Student: The target is an ester cyclase from Nocardioides, or possibly one domain of it: MAQSCDAAGRPSLLAWRDIPTFTKEGIMTDTREAFDGLTQAFNKHDRPAIADGYSQQVIVSSPDGTFEGREAATAYVDDFLDAFPDLTVNVWSKITSGDLVCDEWTLTGTNTGPLSLPDGSTLPATGKRVEVRGCDIAVMEDGHVISHRMYFDNADLFRQLGMAS

The starting design is an 83-residue minibinder: SKPDFALVLTSPSGSKVYIEGNPKTSEQTTILLKLYKAALKAALEAGFNIGEFPKNVDEDKLTPEQRKLLDEVEDLVEKIKSQ

Folding the sequences together gives this model.
């Protein structure tokens, strides 16, 4: 449906379901494009952009635990970027409906940085290359991730790093 | 920014489902084509509409199985557009 008004600007609320909205301040309101932005930021290792992709009240859940708030979520992601300076995620399948995103990916990298463990300790780099598959279930709100549930096989990851399962 | 495969399904109420793919292996390509076939069959039965189905794929590199799946996907797209 074509947009109706002109001189009255955009205040007329004509076809609410037919209005795709992008803010011009670089904020994406389309769920599909906003989540793509987070994926791209992750692959560029652009830590400020990754942080901006998360809501301040985000909850991240993964095999490593639950991380509440942007700072904890970002610190968790930073641990992966630190451990794998060449880390790349290939999202090869994505389904988006409303505020929900489900994707499937393959993550690759070489462990040349320190490994952070959930108990607060670190291990020296192993030099091993990993390839781990996984998926995400994410909920978006106002262009930000408010819930990011990551599913991957941690035992497989540590086995590839040469660690006893 | 444009995926190799994109499908947009629109319900009778106007809700949209986006199914996008950027496969890097032949196995992933087969999986995505099967997903599109299943999604389009369900869309046809539920009265969904479809937008354009862009084909950004090198058809010369498809296996015989993948070619058959793509043909089935295209047939379903035509059925939906003709309803």
């Amino acid at each position: 449906m074509a947009q109706s008004c002109d001189a009255a600007g955009r205040p007329s609320l004509l076809a609410w379901r037919d209005i795709p909205t992008f803010t011009k301040e670089g904020i994406m309101t389309d769920t599909r494009e906003a989540f793509d932005g987070l994926t791209q930021a992750f692959n560029k290792h652009d830590r400020p952009a990754i942080a901006d992709g998360y809501s301040q009240q985000v909850i991240v859940s993964s095999p490593d635990g639950t991380f509440e708030g942007r700072e904890a979520a970002t610190a968790y992601v930073d641990d992966f970027l630190d451990a794998f300076p060449d880390l790349t995620v290939n999202v090869w399948s994505k389904i988006t409906s409303g505020d929900l995103v489900c994707d499937e990916w393959t993550l690759t990298g070489t462990n040349t940085g320190p490994l952070s463990l959930p108990d607060g300790s670190t291990l020296p780099a192993t030099g091993k290359r990993v390839e781990v598959r996984g998926c995400d279930i994410a909920v978006m709100e106002d262009g930000h991730v408010i819930s990011h549930r990551m599913y991957f096989d941690n035992a497989d990851l540590f086995r590839q790093l040469g660690m006893a399962s | 920014s444009k995926p190799d495969f994109a499908l947009v399904l629109t319900s009778p109420s106007g809700s949209k489902v986006y199914i996008e793919g950027n496969p890097k292996t032949s196995e992933q390509t087969t999986i995505l084509l099967k997903l599109y076939k299943a999604a389009l069959k369900a869309a046809l039965e539920a009265g969904f509409n479809i937008g354009e189905f862009p084909k950004n794929v090198d058809e010369d590199k498809l296996t015989p199985e993948q070619r058959k799946l793509l043909d089935e996907v295209e047939d379903l797209v035509e059925k939906i557009k003709s309803q």

Where does it sit?

Tutor: Along the target's strand from N90 to S97, near R32 and D36 on a helix. The binder's second strand pairs with that strand through backbone hydrogen bonds, and its first helix rests on W92, S93 and I95. All structures and outcomes here come from evaluating computer models, not from measurement.

Student: What comes of changing the binder's N to P at position 22, Q to E at 28 and I to L at 31?

Tutor: Predicted binding is weaker. Loop residue N22 makes a backbone hydrogen bond with the target's W92, which P22 loses, plausibly because proline has no amide hydrogen. E28 and L31 still touch W92, but the binder shifts and its L32 leaves W92 and S93.

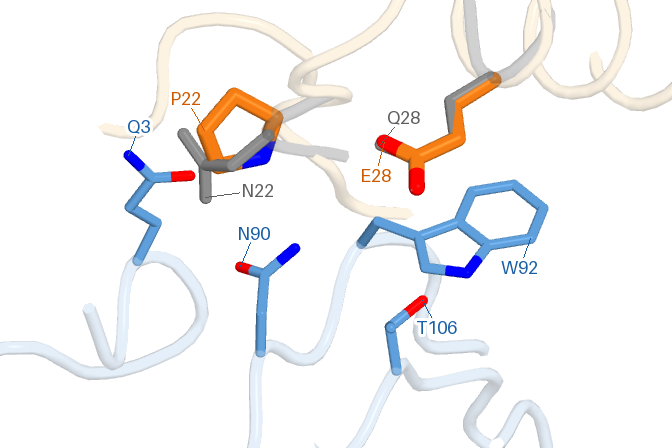
Q to E at 28 and N to P at 22 near N90 and W92, with old side chains gray, new ones orange and target residues blue. The close-ups each come from a single predicted structure, whose polar contacts are dashed; the description keeps to bonds found in a majority of the models.

Student: And K to E at position 16, Y to L at 18, E to W at 20 and N to A at 22?

Tutor: Predicted affinity falls sharply, and no reliable pose emerges. The changes remove Y18's packing against the target's R32 and T96, and E20's salt bridges to R32 and K94. Either loss could matter.

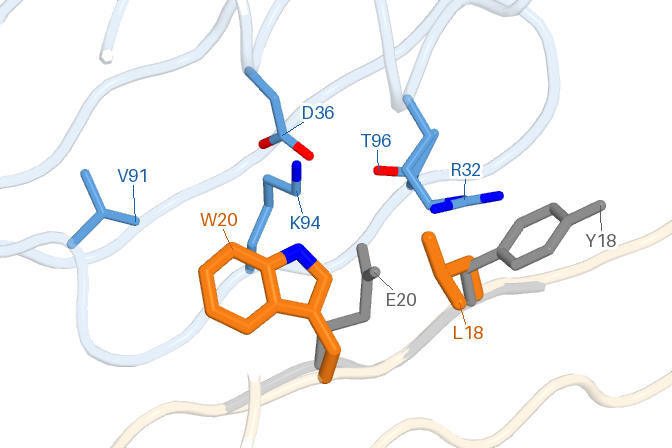
E to W at 20 and Y to L at 18, overlaid on the parent's pose near R32, K94 and T96.

Student: What about I to D at position 19, E to Q at 20 and I to V at 31?

Tutor: The modelled interaction gets much weaker, with no trustworthy placement. In the parent, I19 lies against the target's I95 and I31 against W92. A charged aspartate probably suits the nonpolar I95 poorly, though the other changes may contribute.

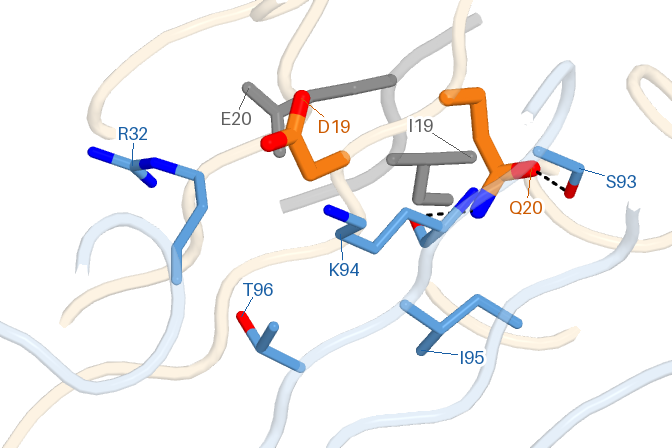
E to Q at 20 and I to D at 19, near R32, K94 and I95.

Student: Suppose we take I to F at position 19 and E to S at 20?

Tutor: Predicted binding is stronger, so this mutant becomes the parent. The pose shifts, with F19 still on the target's I95. S20 keeps the backbone bond to K94 but gives up the salt bridges. The larger ring may cover I95 better, although neither change is tested alone.

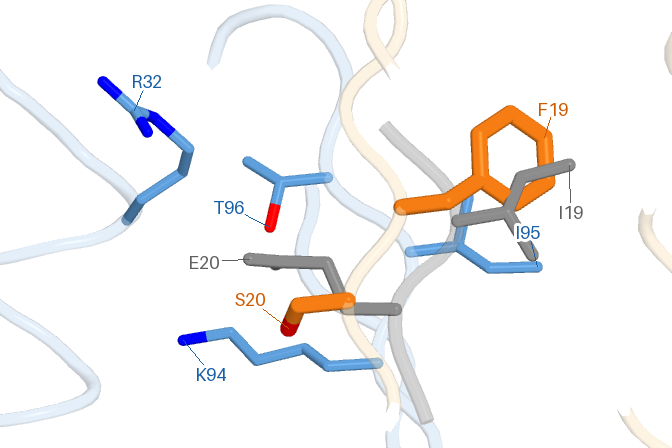
E to S at 20 and I to F at 19, beside R32, K94 and I95.

Student: Next, K to R at position 16, Y to R at 18, Y to F at 36 and V to M at 77?

Tutor: These are predicted to destabilize the complex greatly, leaving its geometry uncertain. In the parent, K16 bonds to the backbone of the target's S97 and Y18 rests on R32, which might repel an arginine. Helix positions 36 and 77 have no lasting target contact.

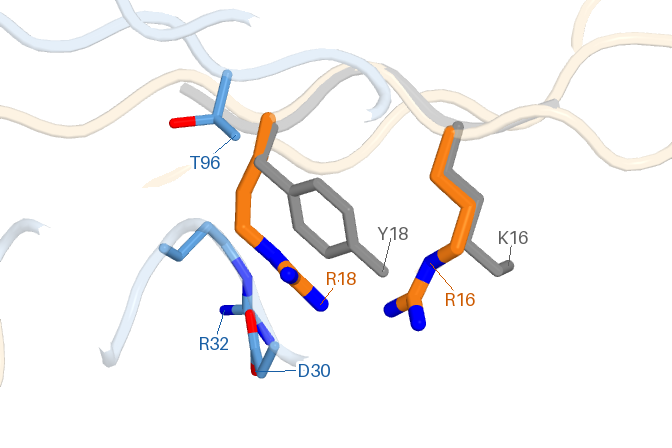
Y to R at 18 and K to R at 16, overlaid on the parent's pose near D30, R32 and T96.

Student: How about Y to R at position 18, F to L at 19 and N to K at 22?

Tutor: That mutant is far inferior by the score. R18 and K22 keep their backbone bonds and L19 still meets the target's I95, but R18 puts positive charge beside R32, a likely penalty. The binder's V17 also loses contact with S97.

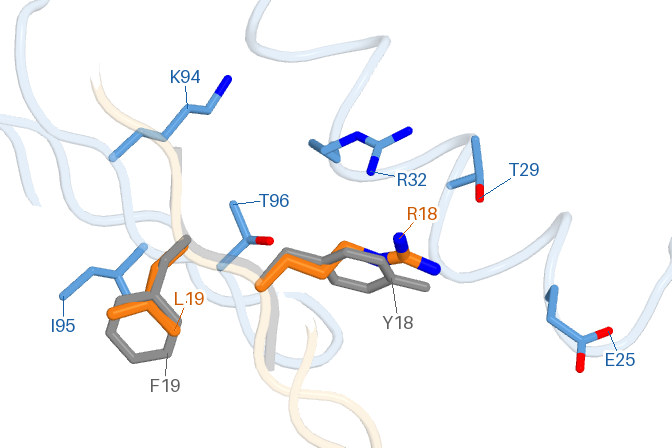
Y to R at 18 and F to L at 19, near R32, I95 and T96.

Student: And K to L at position 16, Y to V at 18 and L to Y at 32?

Tutor: Predicted binding is much weaker, and the model cannot place the binder with confidence. Valine may be too short to replace Y18 against the target's R32, and tyrosine may fit badly where the helix's L32 meets W92 and S93.

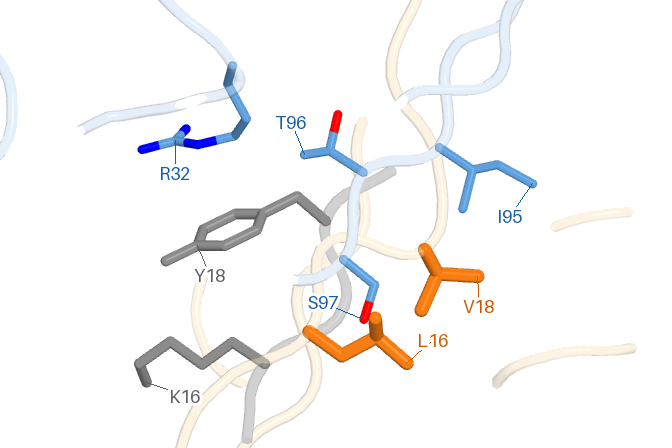
Y to V at 18 and K to L at 16, overlaid on the parent's pose near R32, T96 and S97.

Student: What happens with A to V at position 6, Y to W at 18 and S to E at 20?

Tutor: Predicted affinity is about the same, so the parent stays. In a shifted pose, W18 lies on the target's R32 as tyrosine does. E20 regains salt bridges to R32 and K94 but sits near the negative D36, which may offset them. V6, on the first strand, makes no consistent contact.

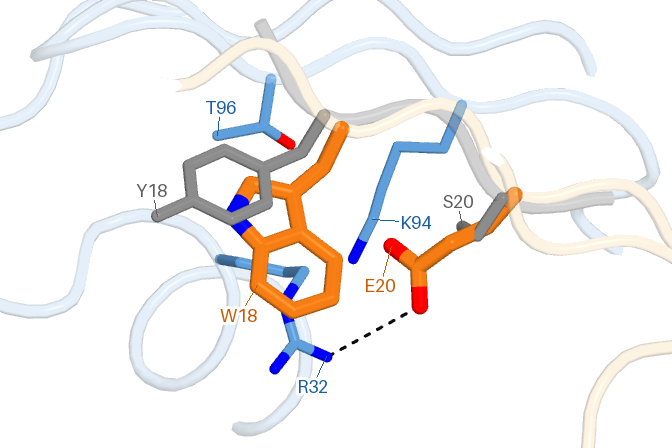
Y to W at 18 and S to E at 20, with R32, K94 and T96.

Student: Then Y to Q at position 18 and Q to I at 28?

Tutor: The modelled interaction gets far weaker. Q18 holds the backbone bond to the target's T96 but no longer packs against R32. I28 stays on W92, yet the binder moves, its I31 leaving W92 and its L32 leaving S93. Both strand and helix lose packing.

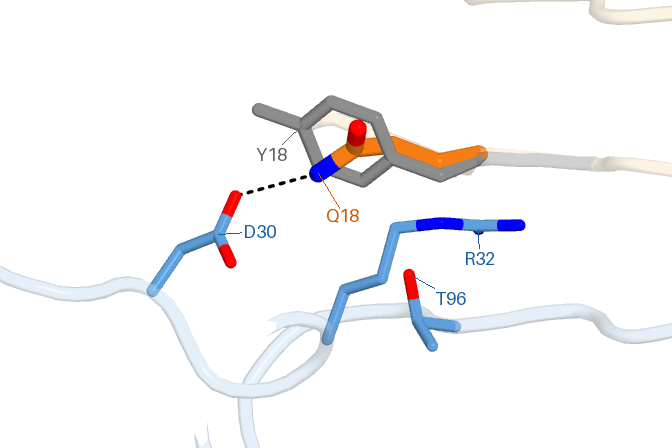
Y to Q at 18, near D30, R32 and T96.

Student: What of Y to F at position 18, F to L at 19, K to I at 24 and Q to D at 28?

Tutor: Predicted affinity falls. The pose shifts and F18 loses the target's R32, so a ring alone does not guarantee that contact. L19 stays on I95, loop residue 24 trades N90 for W92, and V17 leaves S97. D28 adds a salt bridge to the target's R133, apparently too little to compensate.

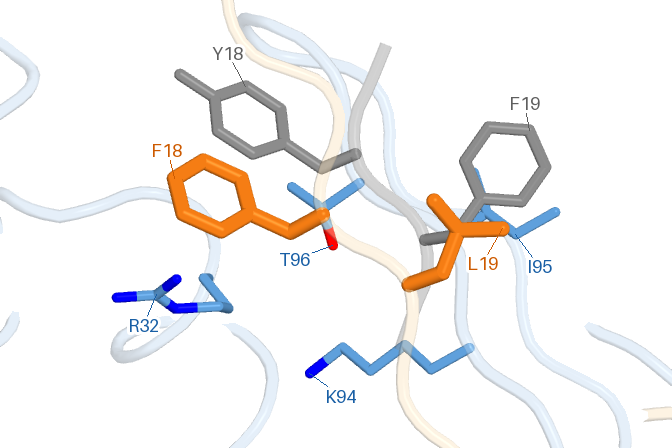
Y to F at 18 and F to L at 19, by R32, I95 and T96.

Student: And Q to K at position 28 with L to I at 32?

Tutor: This pair is predicted to destabilize the complex. Both helix residues still touch the target's W92, but the binder shifts and I32 misses S93. Isoleucine branches closer to the backbone than leucine, which may cost it that contact.

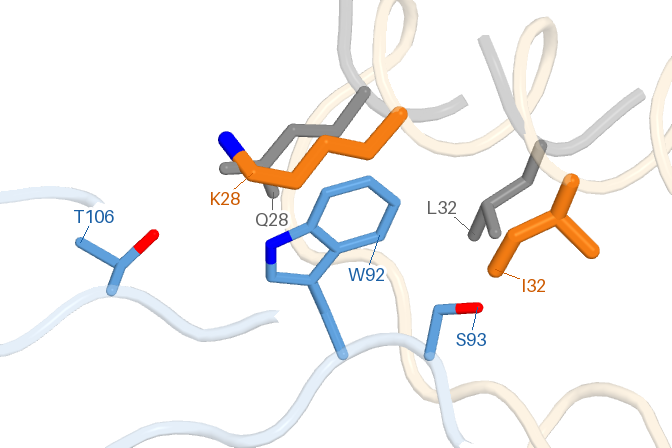
L to I at 32 and Q to K at 28, around W92 and S93.

Student: How do Y to R at position 18 and S to K at 20 fare?

Tutor: Predicted binding is far weaker. K20 touches the target's R32 and forms a salt bridge with D36, but R18 does not pack on R32, and V17 loses S97. Added positive charge probably sits badly near R32 and K94.

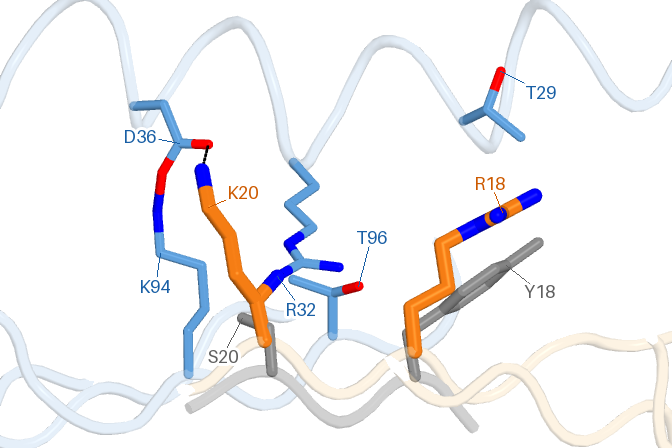
S to K at 20 and Y to R at 18, near R32, D36 and K94.

Student: What about V to E at position 8, S to E at 20 and I to V at 50?

Tutor: The modelled interaction gets stronger, and all three changes carry forward. E20 adds a salt bridge to the target's K94, despite nearby D36. Strand residues 8 and 50 have no stable target contact before or after. The bridge is a plausible cause, but the earlier mutant restoring E20 shows no gain, so those two may matter.

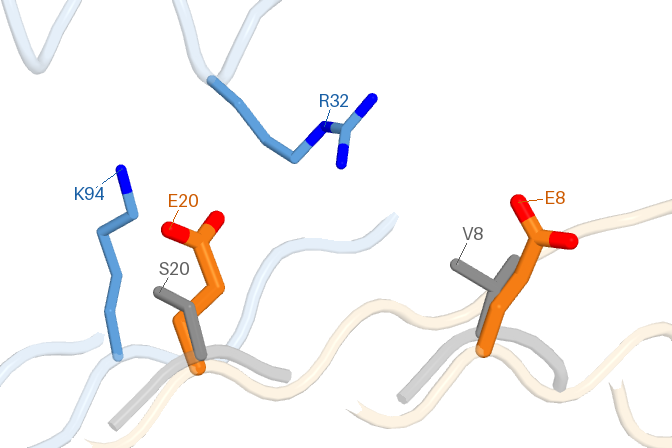
S to E at 20 and V to E at 8, shown with R32 and K94.

Student: Now A to V at position 6, V to I at 17, Y to W at 18 and P to E at 54?

Tutor: Predicted affinity rises, making this the parent. W18 packs on the target's R32 and keeps the backbone bond to T96, though not tyrosine's packing there, while E20 gains a bridge to R32. V6 now grazes R32, I17 only brushes I95 to S97 as valine does, and strand position 54 stays out of steady contact. The broad indole may suit arginine's flat, charged end, but V6 and W18 also appear in the neutral mutant, so credit is uncertain.

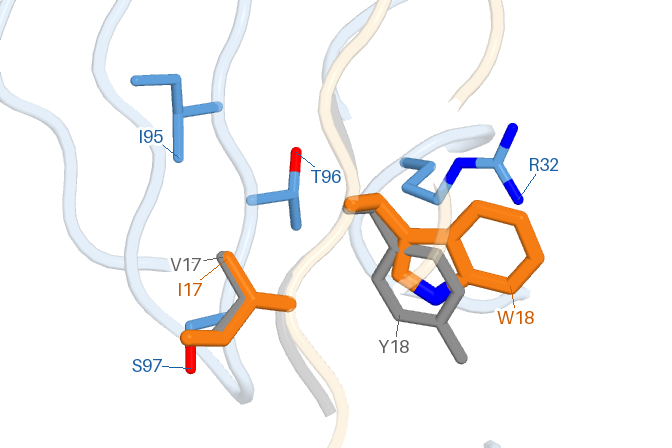
Y to W at 18 and V to I at 17, beside R32, I95, T96 and S97.

Student: And E to Q at position 20 with L to Y at 32?

Tutor: By the score, it is far inferior. Neutral Q20 touches the target's R32 and K94 without the salt bridges, and Y32 keeps S93 but loses W92. The binder shifts, and although its E52 now pairs with R32, K16 loses its bond to S97.

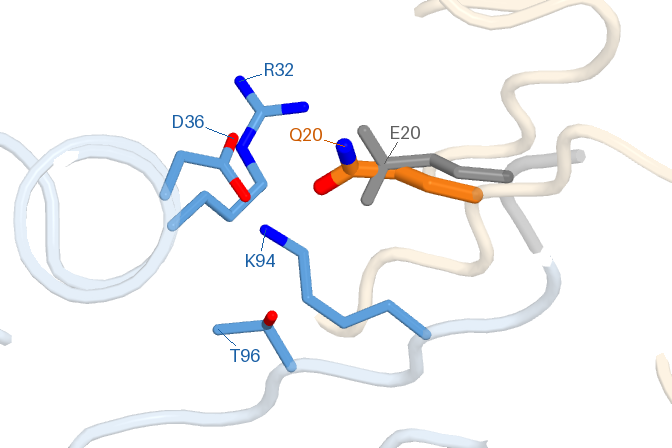
E to Q at 20, among R32, D36 and K94.

Student: What follows from E to K at position 20, K to E at 24 and L to F at 32?

Tutor: Predicted affinity drops steeply. K20 pairs with the target's D36 but faces the like charge of K94, and both F32 and I31 are off W92. Those costs seem to outweigh new bonds from the binder's E24 to N90 and E52 to R32.

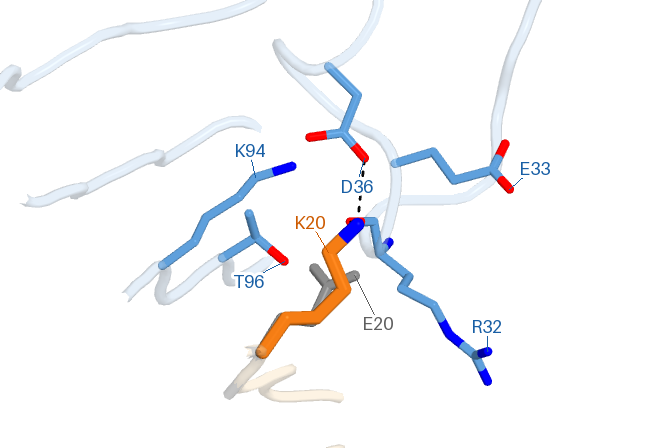
E to K at 20, near R32, D36 and K94.

Student: And V to E at position 6, K to L at 16, K to Y at 24 and Q to I at 28?

Tutor: The modelled interaction gets much weaker. E6 forms a salt bridge with the target's R32, L16 keeps the bond to S97, and Y24 leaves N90 to touch W92 and hydrogen-bond with T106. I28 remains on W92, but I31 loses W92 and L32 loses S93. The other I28 mutant shows those same losses, suggesting it unsettles the helix's fit.

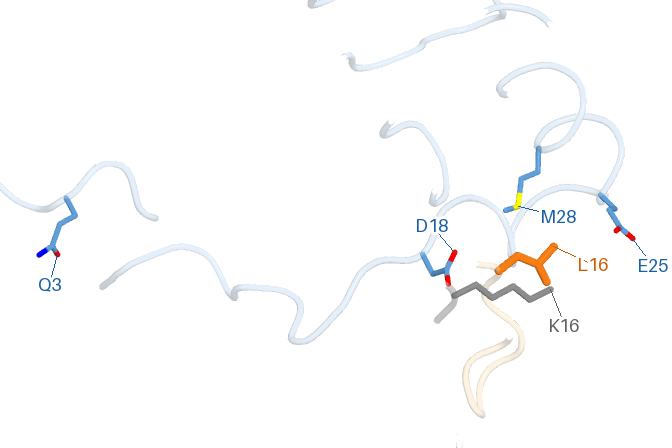
K to L at 16, with the target's Q3, D18, E25 and M28.

Student: Which design is best overall?

Tutor: The one carrying V6, E8, I17, W18, F19, V50 and E54, with its original E20 restored. Its modelled interface is confident, and predicted binding is far stronger than at the start: SKPDFVLELTSPSGSKIWFEGNPKTSEQTTILLKLYKAALKAALEAGFNVGEFEKNVDEDKLTPEQRKLLDEVEDLVEKIKSQ

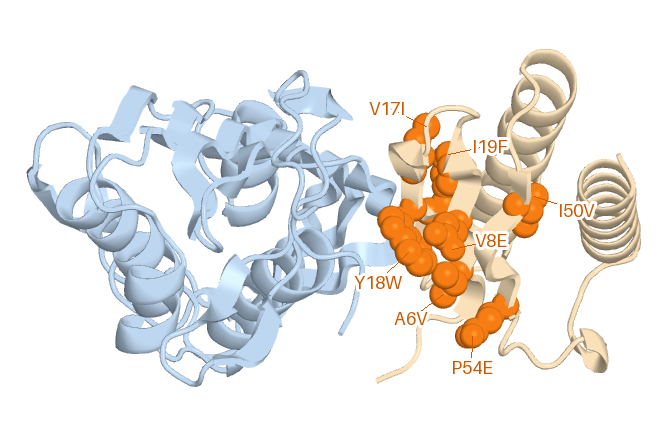
The final complex, with the target pale blue, the binder pale orange and side chains that differ from the start as orange spheres.

Student: So what does this target want from a binder?

Tutor: The predictions favor backbone pairing from binder positions 18, 20 and 22 to the target's T96, K94 and W92. They favor tryptophan or tyrosine at 18 against R32, phenylalanine at 19 over I95, and glutamate at 20 between R32 and K94, though serine is tolerated. K24 sits on N90, while Q28, I31 and L32 are best kept around W92 and S93.

They disfavor positive charge at 18 or 20, aspartate at 19, proline at 22 and aromatic rings at 32, and new salt bridges do not rescue mutants that lose packing. Since the changes all come in groups, each preference is an inference.